The surface covered by this nanobody ran from one face of a helix, through the loop that followed it, to the start of a strand on an OmpA-like domain-containing protein from Legionellales. It offered a tryptophan and a phenylalanine among charged and polar side chains. All structures and binding changes described here were computed, and none was confirmed by measurement.

Target sequence: MQKRLETQGVRVITIGQNYLISIPAAAVFANNSPRVRWESYGLLNDVACYLKQFRKVAVNVNAFTGKCVSPPRDLALTAARSRAVADYLWSQNIDSRFIFTHGLGSDKPILALVKKGDQSINSRIEITFRDEVA

Starting nanobody: QVQLQESGGGLVQAGGSLRLSCAASGRIDSNYAMGWFRQAPGKEREFVAAILWYSGPTNYADSVKGRFTISRDNAKNTVYLQMNSLKPEDTAVYYCAAGYNVRREEYVDYWGQGTQVTVSS

In silico complex, binder last:
């Protein structure tokens, strides 16, 4: 399962029992949209299937954008994106008591010139949880 | 504090329809799911259906998929279960449930008192 995720641009990072699944926003959403693309549901199904292997109390779905347009817009977009992913994971019966969402925007405003086109790599969904081994 | 009150149970012939209601009193967390479990005599309580309170996505047990529909009216703090094409095996006490994830019984934070549904042959 993890290899199938990695071929689709997903990264899985593990530190002890803590997991971080990083999904490029472009793999899930169209530009500047909180709507899950129809062709991305296969990827989200693979993510849901991967999550089912673990005992967990809480799953955090965090969304980030790489390009700072304006803080209110960046926060609104990332909040909507995290909600869309979390709602889909919930509908796929992931085994977690809690599913939390956070729209984290683009962090701080950039005072220097922003390079064209390179900000897309920072747009992502991060899913974090702790594997609660019985 | 949340209190849940079911209504709409009763006796119905096989193939018939019934609509259950669950009214919530008190404040419901916008991240909560609400849903239904059922328990037949001598069996464990089992998941039937759930809906995310604020956003609206739904989830159904395989045994009721296509026959039952869950919906909600946020203004009335009420969730509904429309049960169509009822079978004798749907006979059970139906419980309203609320929590962040109600897919498993142990994740439920609040339960209703239950309403009896009896489906006769």
């Amino acid at each position: 399962m993890q290899k199938r995720l990695e071929t689709q641009g997903v990264r899985v990072i593990t530190i002890g029992q803590n997991y971080l699944i990083s999904i490029p926003a472009a793999a899930v959403f169209a530009n500047n949209s909180p709507r899950v693309r129809w062709e991305s549901y296969g990827l989200l199904n693979d993510v849901a299937c991967y999550l089912k292997q673990f005992r967990k109390v809480a799953v955090n779905v965090n969304a980030f954008t790489g390009k700072c347009v304006s803080p209110p817009r960046d926060l609104a977009l990332t909040a909507a994106r995290s909600r869309a992913v979390a709602d889909y994971l919930w509908s796929q019966n992931i085994d977690s008591r809690f599913i939390f969402t956070h729209g984290l925007g683009s962090d701080k405003p950039i005072l220097a010139l922003v390079k064209k086109g390179d900000q897309s790599i920072n747009s992502r969904i991060e899913i974090t949880f702790r594997d609660e081994v019985a | 504090q949340v209190q849940l009150q079911e209504s709409g149970g009763g006796l119905v012939q096989a193939g018939g329809s019934l609509r259950l209601s669950c009214a919530a009193s008190g404040r419901i967390d916008s991240n909560y799911a609400m849903g239904w479990f059922r328990q037949a005599p001598g069996k464990e309580r089992e998941f039937v259906a759930a809906i995310l309170w604020y956003s609206g996505p739904t989830n159904y047990a395989d045994s009721v998929k296509g026959r039952f529909t869950i919906s909600r009216d946020n203004a009335k703090n009420t969730v509904y279960l429309q049960m169509n094409s009822l079978k004798p095996e749907d006979t059970a006490v139906y419980y309203c449930a609320a929590g962040y994830n109600v897919r498993r019984e142990e994740y439920v934070d609040y339960w209703g008192q239950g309403t009896q549904v009896t489906v006769s042959s």

Numbering is sequential along each chain, not by an antibody scheme. The target's helix supplied Arg83, Asp87, Tyr88, Trp90 and Ser91, its loop Asn93, Asp95, Ser96 and Arg97, and its strand Phe98. Other residues belong to the binder unless noted. In the starting model, CDR1 and CDR2 lay against the helix, while CDR3 followed the loop to the strand.

The first round tried N101Y in CDR3, where asparagine hydrogen-bonded to the target's Ser96 backbone. The prediction was for essentially unchanged affinity, and the starting design remained the running best. Tyrosine gave up the bond but lay against Trp90, Asp95, Ser96 and Arg97, perhaps an even trade. Elsewhere, Asn59 bonded to the Trp90 backbone, and Arg104 came near a like charge, the target's Arg55.

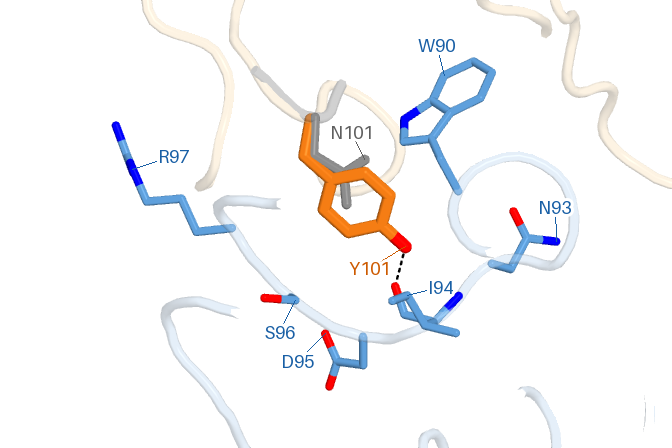
N101Y near Trp90, Asp95, Ser96 and Arg97, with the old side chain gray, the new one orange and target residues blue. Only one of the repeated predictions is pictured each time, with dashes for its possible hydrogen bonds; the text goes by what most predictions agree on, which may be fewer bonds.

Next came L52I with P57E, at CDR2 positions that both rested on the target's Asp87 and Trp90. Modelled binding was impaired, and the pair was dropped. No reliable pose emerged. Glutamate might have been repelled by Asp87, or isoleucine's branch might have fitted poorly, but the effects could not be separated.

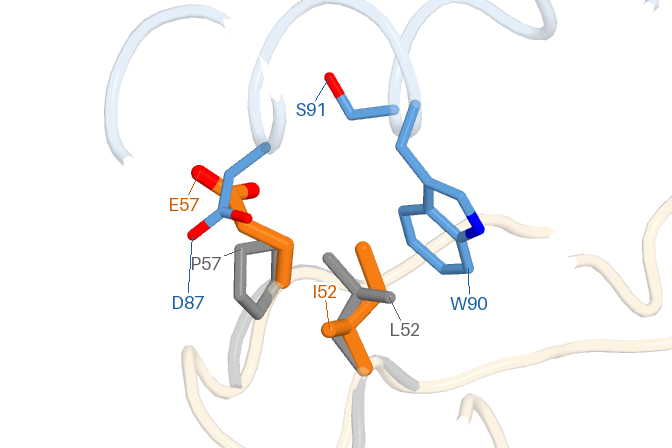
L52I and P57E superposed on the earlier design's pose, with Asp87, Trp90 and Ser91.

R103F replaced a CDR3 arginine that lay along the target's Asn93 and hydrogen-bonded to it. In silico, affinity improved, making this the running best. Phenylalanine kept contact with Asn93 and reached Trp90. That aromatic packing plausibly outweighed the losses: the bonds from Arg103 and Asn59 to Asn93, Asn59's packing on Trp90, and Tyr107's on Ser96.

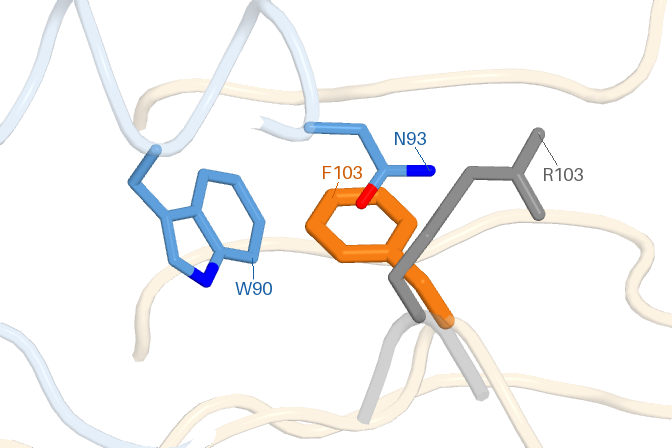
R103F beside the target's Trp90 and Asn93.

L52W put a much larger side chain in place of the leucine on Asp87 and Trp90. It was flagged for a large predicted loss of affinity and discarded. The variant could not be placed with confidence, and I suspect the indole was too bulky to sit against the helix here.

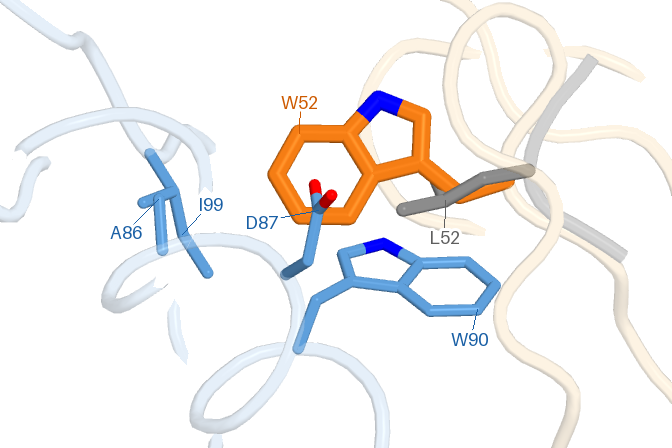
L52W with the target's Ala86, Asp87, Trp90 and Ile99.

The following round combined Y54R and P57Y. Tyr54 had no consistent partner, while Pro57 lay on Asp87 and Trp90. Computed binding improved, and both were carried forward. Arg54 formed a salt bridge with Asp87, though it also pressed against the like-charged Arg83, and Tyr57 extended its position's reach to Tyr88 and Ser91. Ser55 settled against Asp87, while Asn31 lost its bond to Arg83. Either the charge pairing or the broader packing could have been responsible.

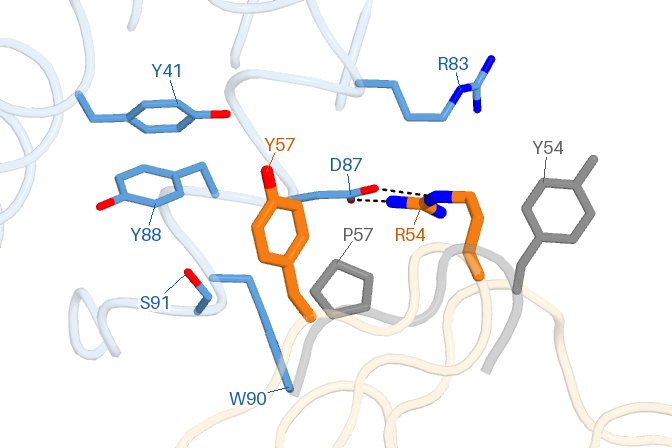
Y54R and P57Y near the target's Arg83, Asp87, Tyr88, Trp90 and Ser91.

F103R and Y107W followed, exchanging the phenylalanine on Trp90 and Asn93 and a tyrosine that now touched only Arg97. Predicted affinity rose over the running best, and both were adopted. The restored Arg103 bonded to Asn93, and Trp107 spread across Asp95, Ser96 and Arg97. Asn59 recovered its contacts with Trp90 and Asn93, and Asn101 gained a bond to Trp90. Since phenylalanine had earlier outperformed arginine, the broad indole was a tempting explanation, but it was never tested alone.

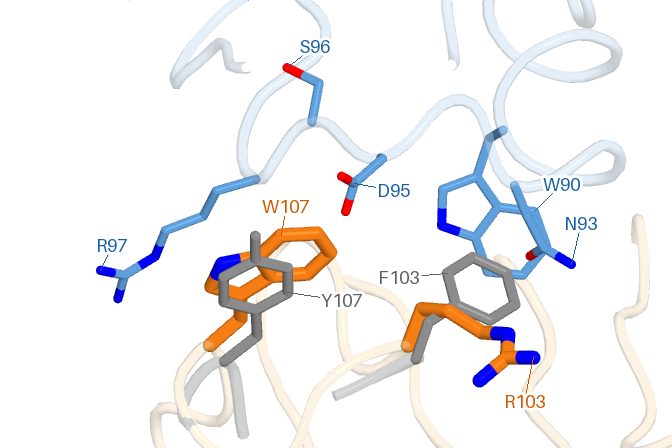
F103R and Y107W with the target's Trp90, Asn93, Asp95, Ser96 and Arg97.

A33Y and L52V altered the CDR1 alanine touching Trp90 and the leucine on Asp87 and Trp90. The calculation flagged a steep loss of affinity, and neither was kept. With no trustworthy pose, the cause stayed uncertain. Tyrosine may have crowded Trp90, and valine's branch close to the backbone may have been awkward.

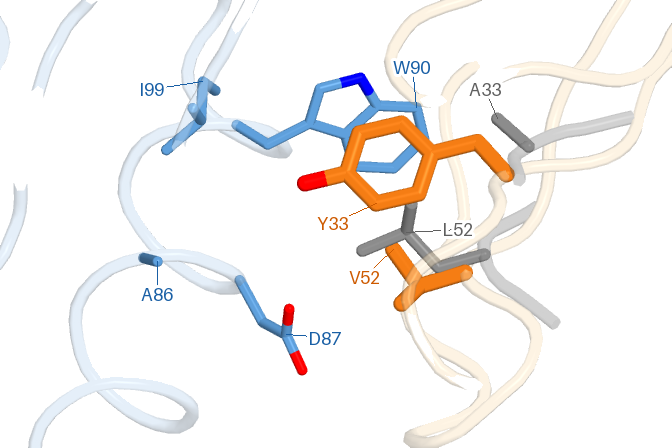
A33Y and L52V around the target's Asp87 and Trp90.

I51V came with Y57N. Ile51 only grazed Trp90, whereas Tyr57 covered Asp87, Tyr88 and Trp90. Modelled binding was about the same, so the running best stood. Val51 stayed marginal and Asn57 merely brushed the helix. Ala33 and Ser55 lost packing, and Asn59 switched its backbone bond from Ser91 to Trp90. The tyrosine's broad contact was apparently dispensable.

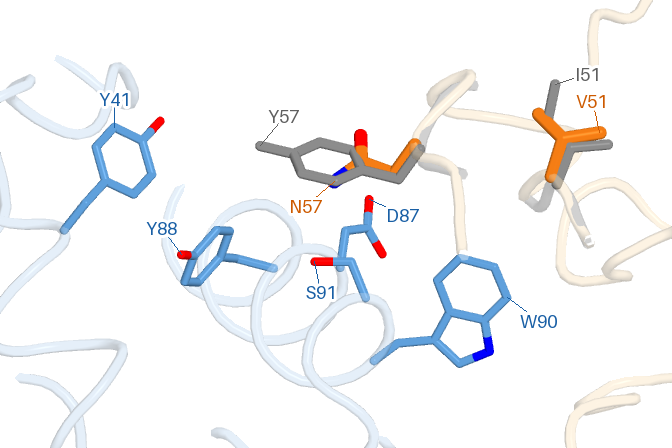
I51V and Y57N near the target's Asp87, Tyr88, Trp90 and Ser91.

R103S shortened the side chain bonded to the target's Asn93. In silico, affinity declined, and arginine stayed. Serine scarcely reached Asn93, Asn59 lost its bonds to Ser91 and Asn93, and Ser55 no longer packed against Asp87. As both arginine and phenylalanine had outdone serine in their comparisons, reach probably mattered more here than charge.

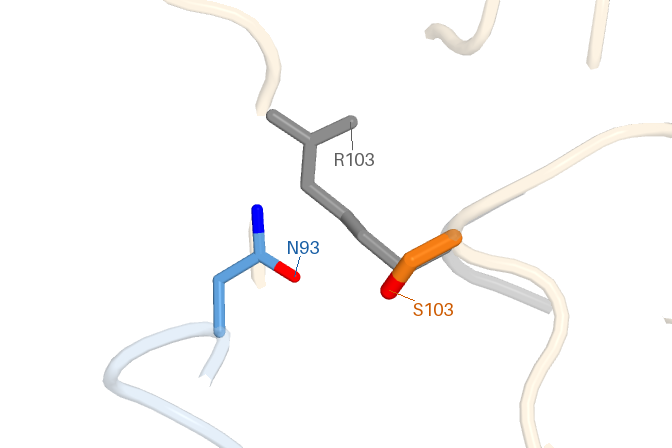
R103S opposite the target's Asn93.

L52F substituted an aromatic ring for the leucine on Asp87 and Trp90. The forecast was much weaker binding, and it was rejected. Phenylalanine touched Trp90 and Ser91 but left Asp87, while Ser55 lost its bond to Asp87 and Asn59 its packing on Trp90. As with tryptophan, the ring seemed too large to fit without disturbing its neighbours.

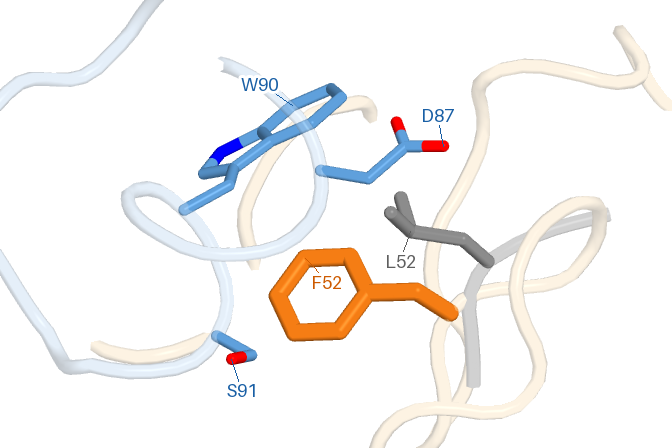
L52F with the target's Asp87, Trp90 and Ser91.

A33D and R103F changed the alanine against Trp90 and the arginine bonded to Asn93. Computed binding was severely impaired, and the pair was set aside. Asp33 hydrogen-bonded to Trp90, but the nanobody shifted, and Phe103 touched only Asn93. Ala50 came off Trp90, and both Leu52 and Ser55 lost their hold on Asp87. Because Phe103 had been favorable in an earlier background, I would suspect the cost of burying a carboxylate beside the indole.

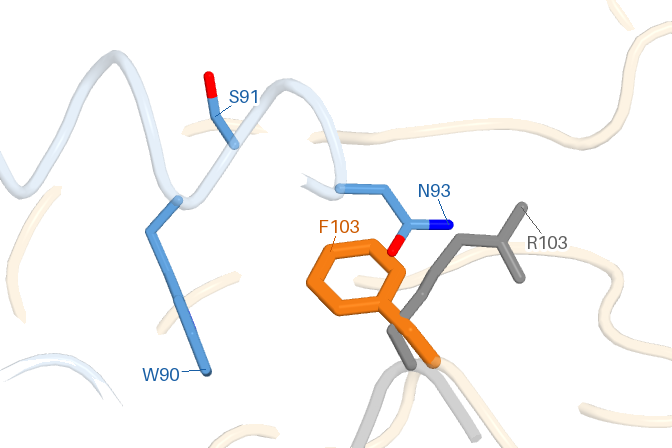
R103F near the target's Trp90, Ser91 and Asn93.

T58L was paired with N101Q. Thr58 lightly touched Trp90 and Ser91, while Asn101 bonded to Trp90 and the Ser96 backbone and rested on Arg97. Predicted affinity fell below the running best, which was retained. Leu58 remained peripheral. Gln101 kept Trp90 and Arg97 but missed Ser96, and Asn59 lost its bond to Ser91. The longer amide may have fitted less well, although tyrosine had shed the Ser96 bond without penalty, and Leu58 could have contributed.

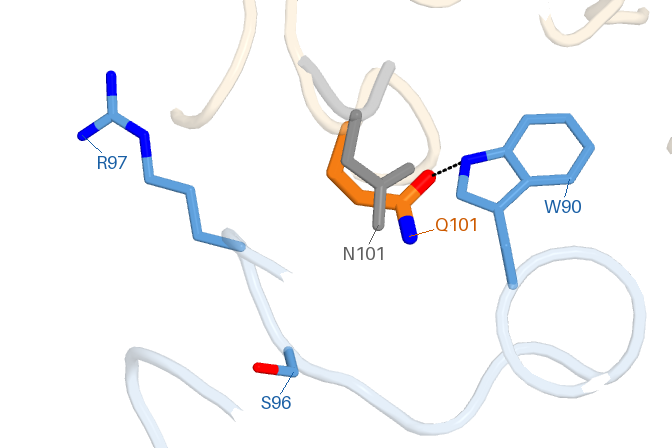
N101Q with the target's Trp90, Ser96 and Arg97.

N101F and W107M replaced that same asparagine and the tryptophan covering Asp95, Ser96 and Arg97. They were flagged for a large predicted drop in affinity and abandoned. No dependable pose was found. Since position 101 had accepted a ring before, losing the indole, or both loop contacts at once, seemed likelier than simple crowding.

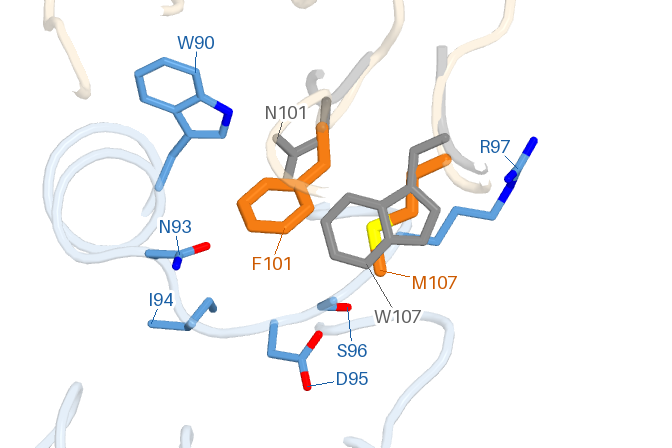
N101F and W107M along the target's Trp90, Asp95, Ser96 and Arg97.

L52G and Y57K removed the leucine on Asp87 and Trp90 and exchanged the tyrosine on Asp87, Tyr88 and Trp90. Modelled binding was essentially unaltered, leaving the running best in place. Gly52 hardly touched Trp90, and Lys57 lay on Asp87 and Trp90. Ser55 lost its Asp87 bond, and Asn59 its Trp90 packing and Asn93 bond. The contacts did not explain this tolerance, though it suggested that an empty space at 52 cost less than an ill-fitting side chain.

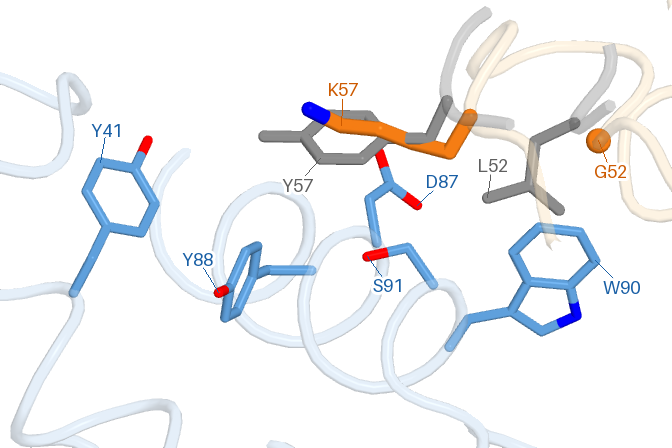
L52G and Y57K near the target's Asp87, Tyr88 and Trp90.

L52I and R103S were then combined, again changing the leucine on Asp87 and Trp90 and the arginine bonded to Asn93. In silico, affinity declined sharply, and both were discarded. Ile52 retained leucine's partners, while Ser103 only skimmed Trp90 and Asn93. R103S alone had been less damaging, so isoleucine probably added a penalty, perhaps through branching geometry that the contacts did not reveal.

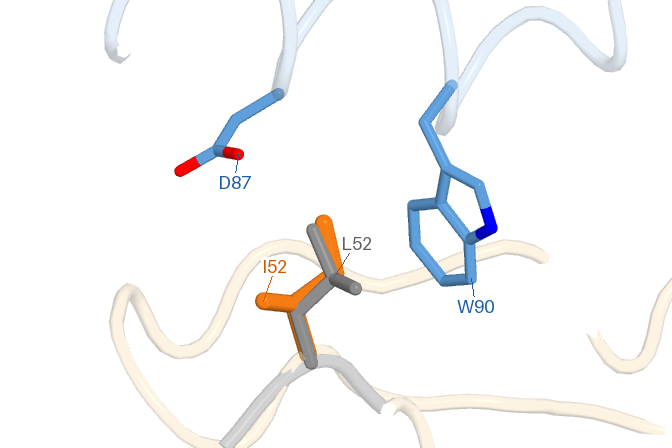
L52I against the target's Asp87 and Trp90.

I51L and Y57K changed the isoleucine at the edge of Trp90 and the tyrosine spanning Asp87, Tyr88 and Trp90. The prediction showed no real change in affinity, and neither was adopted. Leu51 stayed at the margin, and Lys57 again lay on Asp87 and Trp90 without forming a salt bridge. Its aliphatic stem probably stood in adequately for the ring.

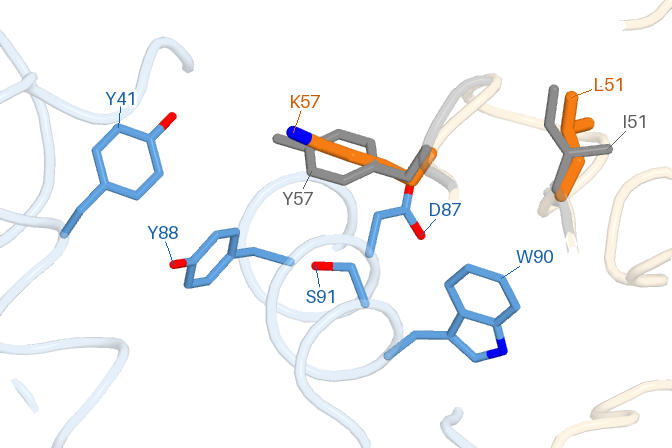
I51L and Y57K with the target's Asp87, Tyr88 and Trp90.

S55L replaced the serine that touched and hydrogen-bonded to the target's Asp87. Computed binding was far weaker, so serine stayed. Leucine still touched Asp87 but could not bond to it, and the bonds from Asn59 and Arg103 to Asn93 and from Asn101 to Trp90 disappeared. The Ser55 bond had been lost harmlessly with L52G and Y57K, so the likelier problem was nonpolar bulk against a carboxylate.

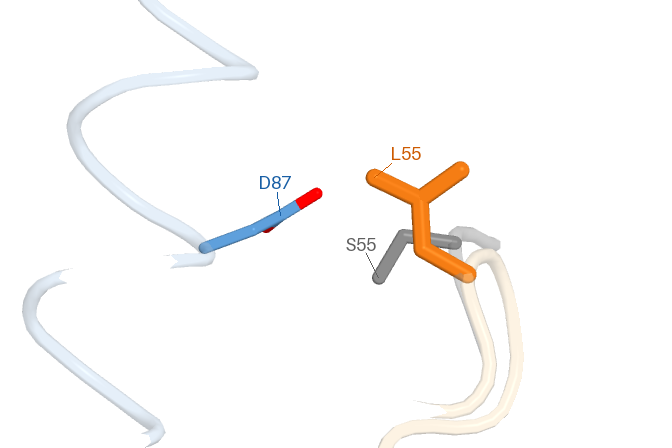
S55L beside the target's Asp87.

Y57V put a small branched side chain in place of the tyrosine on Asp87, Tyr88 and Trp90. Predicted affinity improved, and the variant became the running best. Valine kept Asp87 and Trp90 but gave up Tyr88. Asn59 moved its backbone bond from Ser91 to Trp90, and Ala33 and Ser55 lost packing. The same rearrangement had accompanied Asn57 without benefit, so valine's compact nonpolar contact was the more plausible advantage.

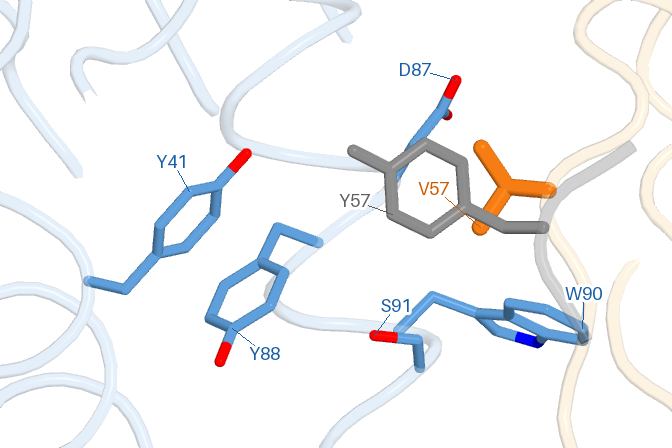
Y57V near the target's Asp87, Tyr88 and Trp90.

That design was the best overall. It differed from the start by Y54R, P57V and Y107W, with a confidently modelled interface and much stronger predicted binding.

Final nanobody: QVQLQESGGGLVQAGGSLRLSCAASGRIDSNYAMGWFRQAPGKEREFVAAILWRSGVTNYADSVKGRFTISRDNAKNTVYLQMNSLKPEDTAVYYCAAGYNVRREEWVDYWGQGTQVTVSS

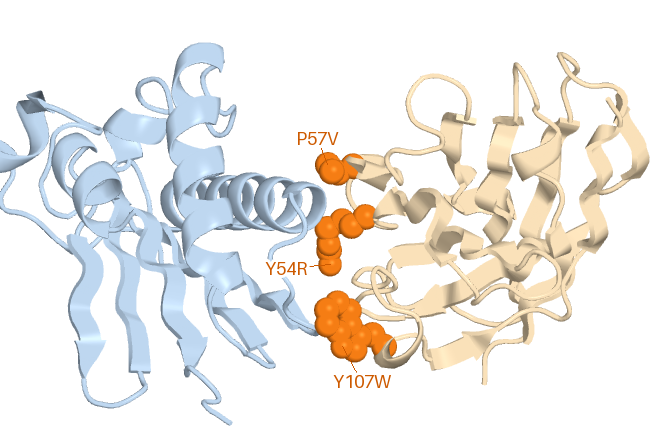
The whole final complex, with the target pale blue, the binder pale orange and side chains that differ from the start as orange spheres.

On the target's helix, the predictions favored modest nonpolar side chains around Trp90: Ala33, Ala50, Leu52 and Val57. Position 57 was forgiving and position 51 peripheral. Asp87 was best served by a small polar Ser55, with Arg54 nearby, although that arginine was never tested alone and its salt bridge was absent from the final model.

Along the target's loop, the favored arrangement had Asn59 and Asn101 hydrogen-bonding around Trp90, Asn93 and Ser96, a long or aromatic side chain at 103 to reach Asn93, and a broad Trp107 over Asp95 to Arg97. The salt bridges from Arg104 to Asp95 and Asp109 to Arg97 persisted, as did Tyr100 against Phe98, but none was probed by replacement. The predictions argued most clearly against aromatic rings at 52, leucine at 55 and serine at 103. Evidence from paired replacements also counselled against β-branching at 52, bulk or charge at 33, and giving up Asn101 and Trp107 together.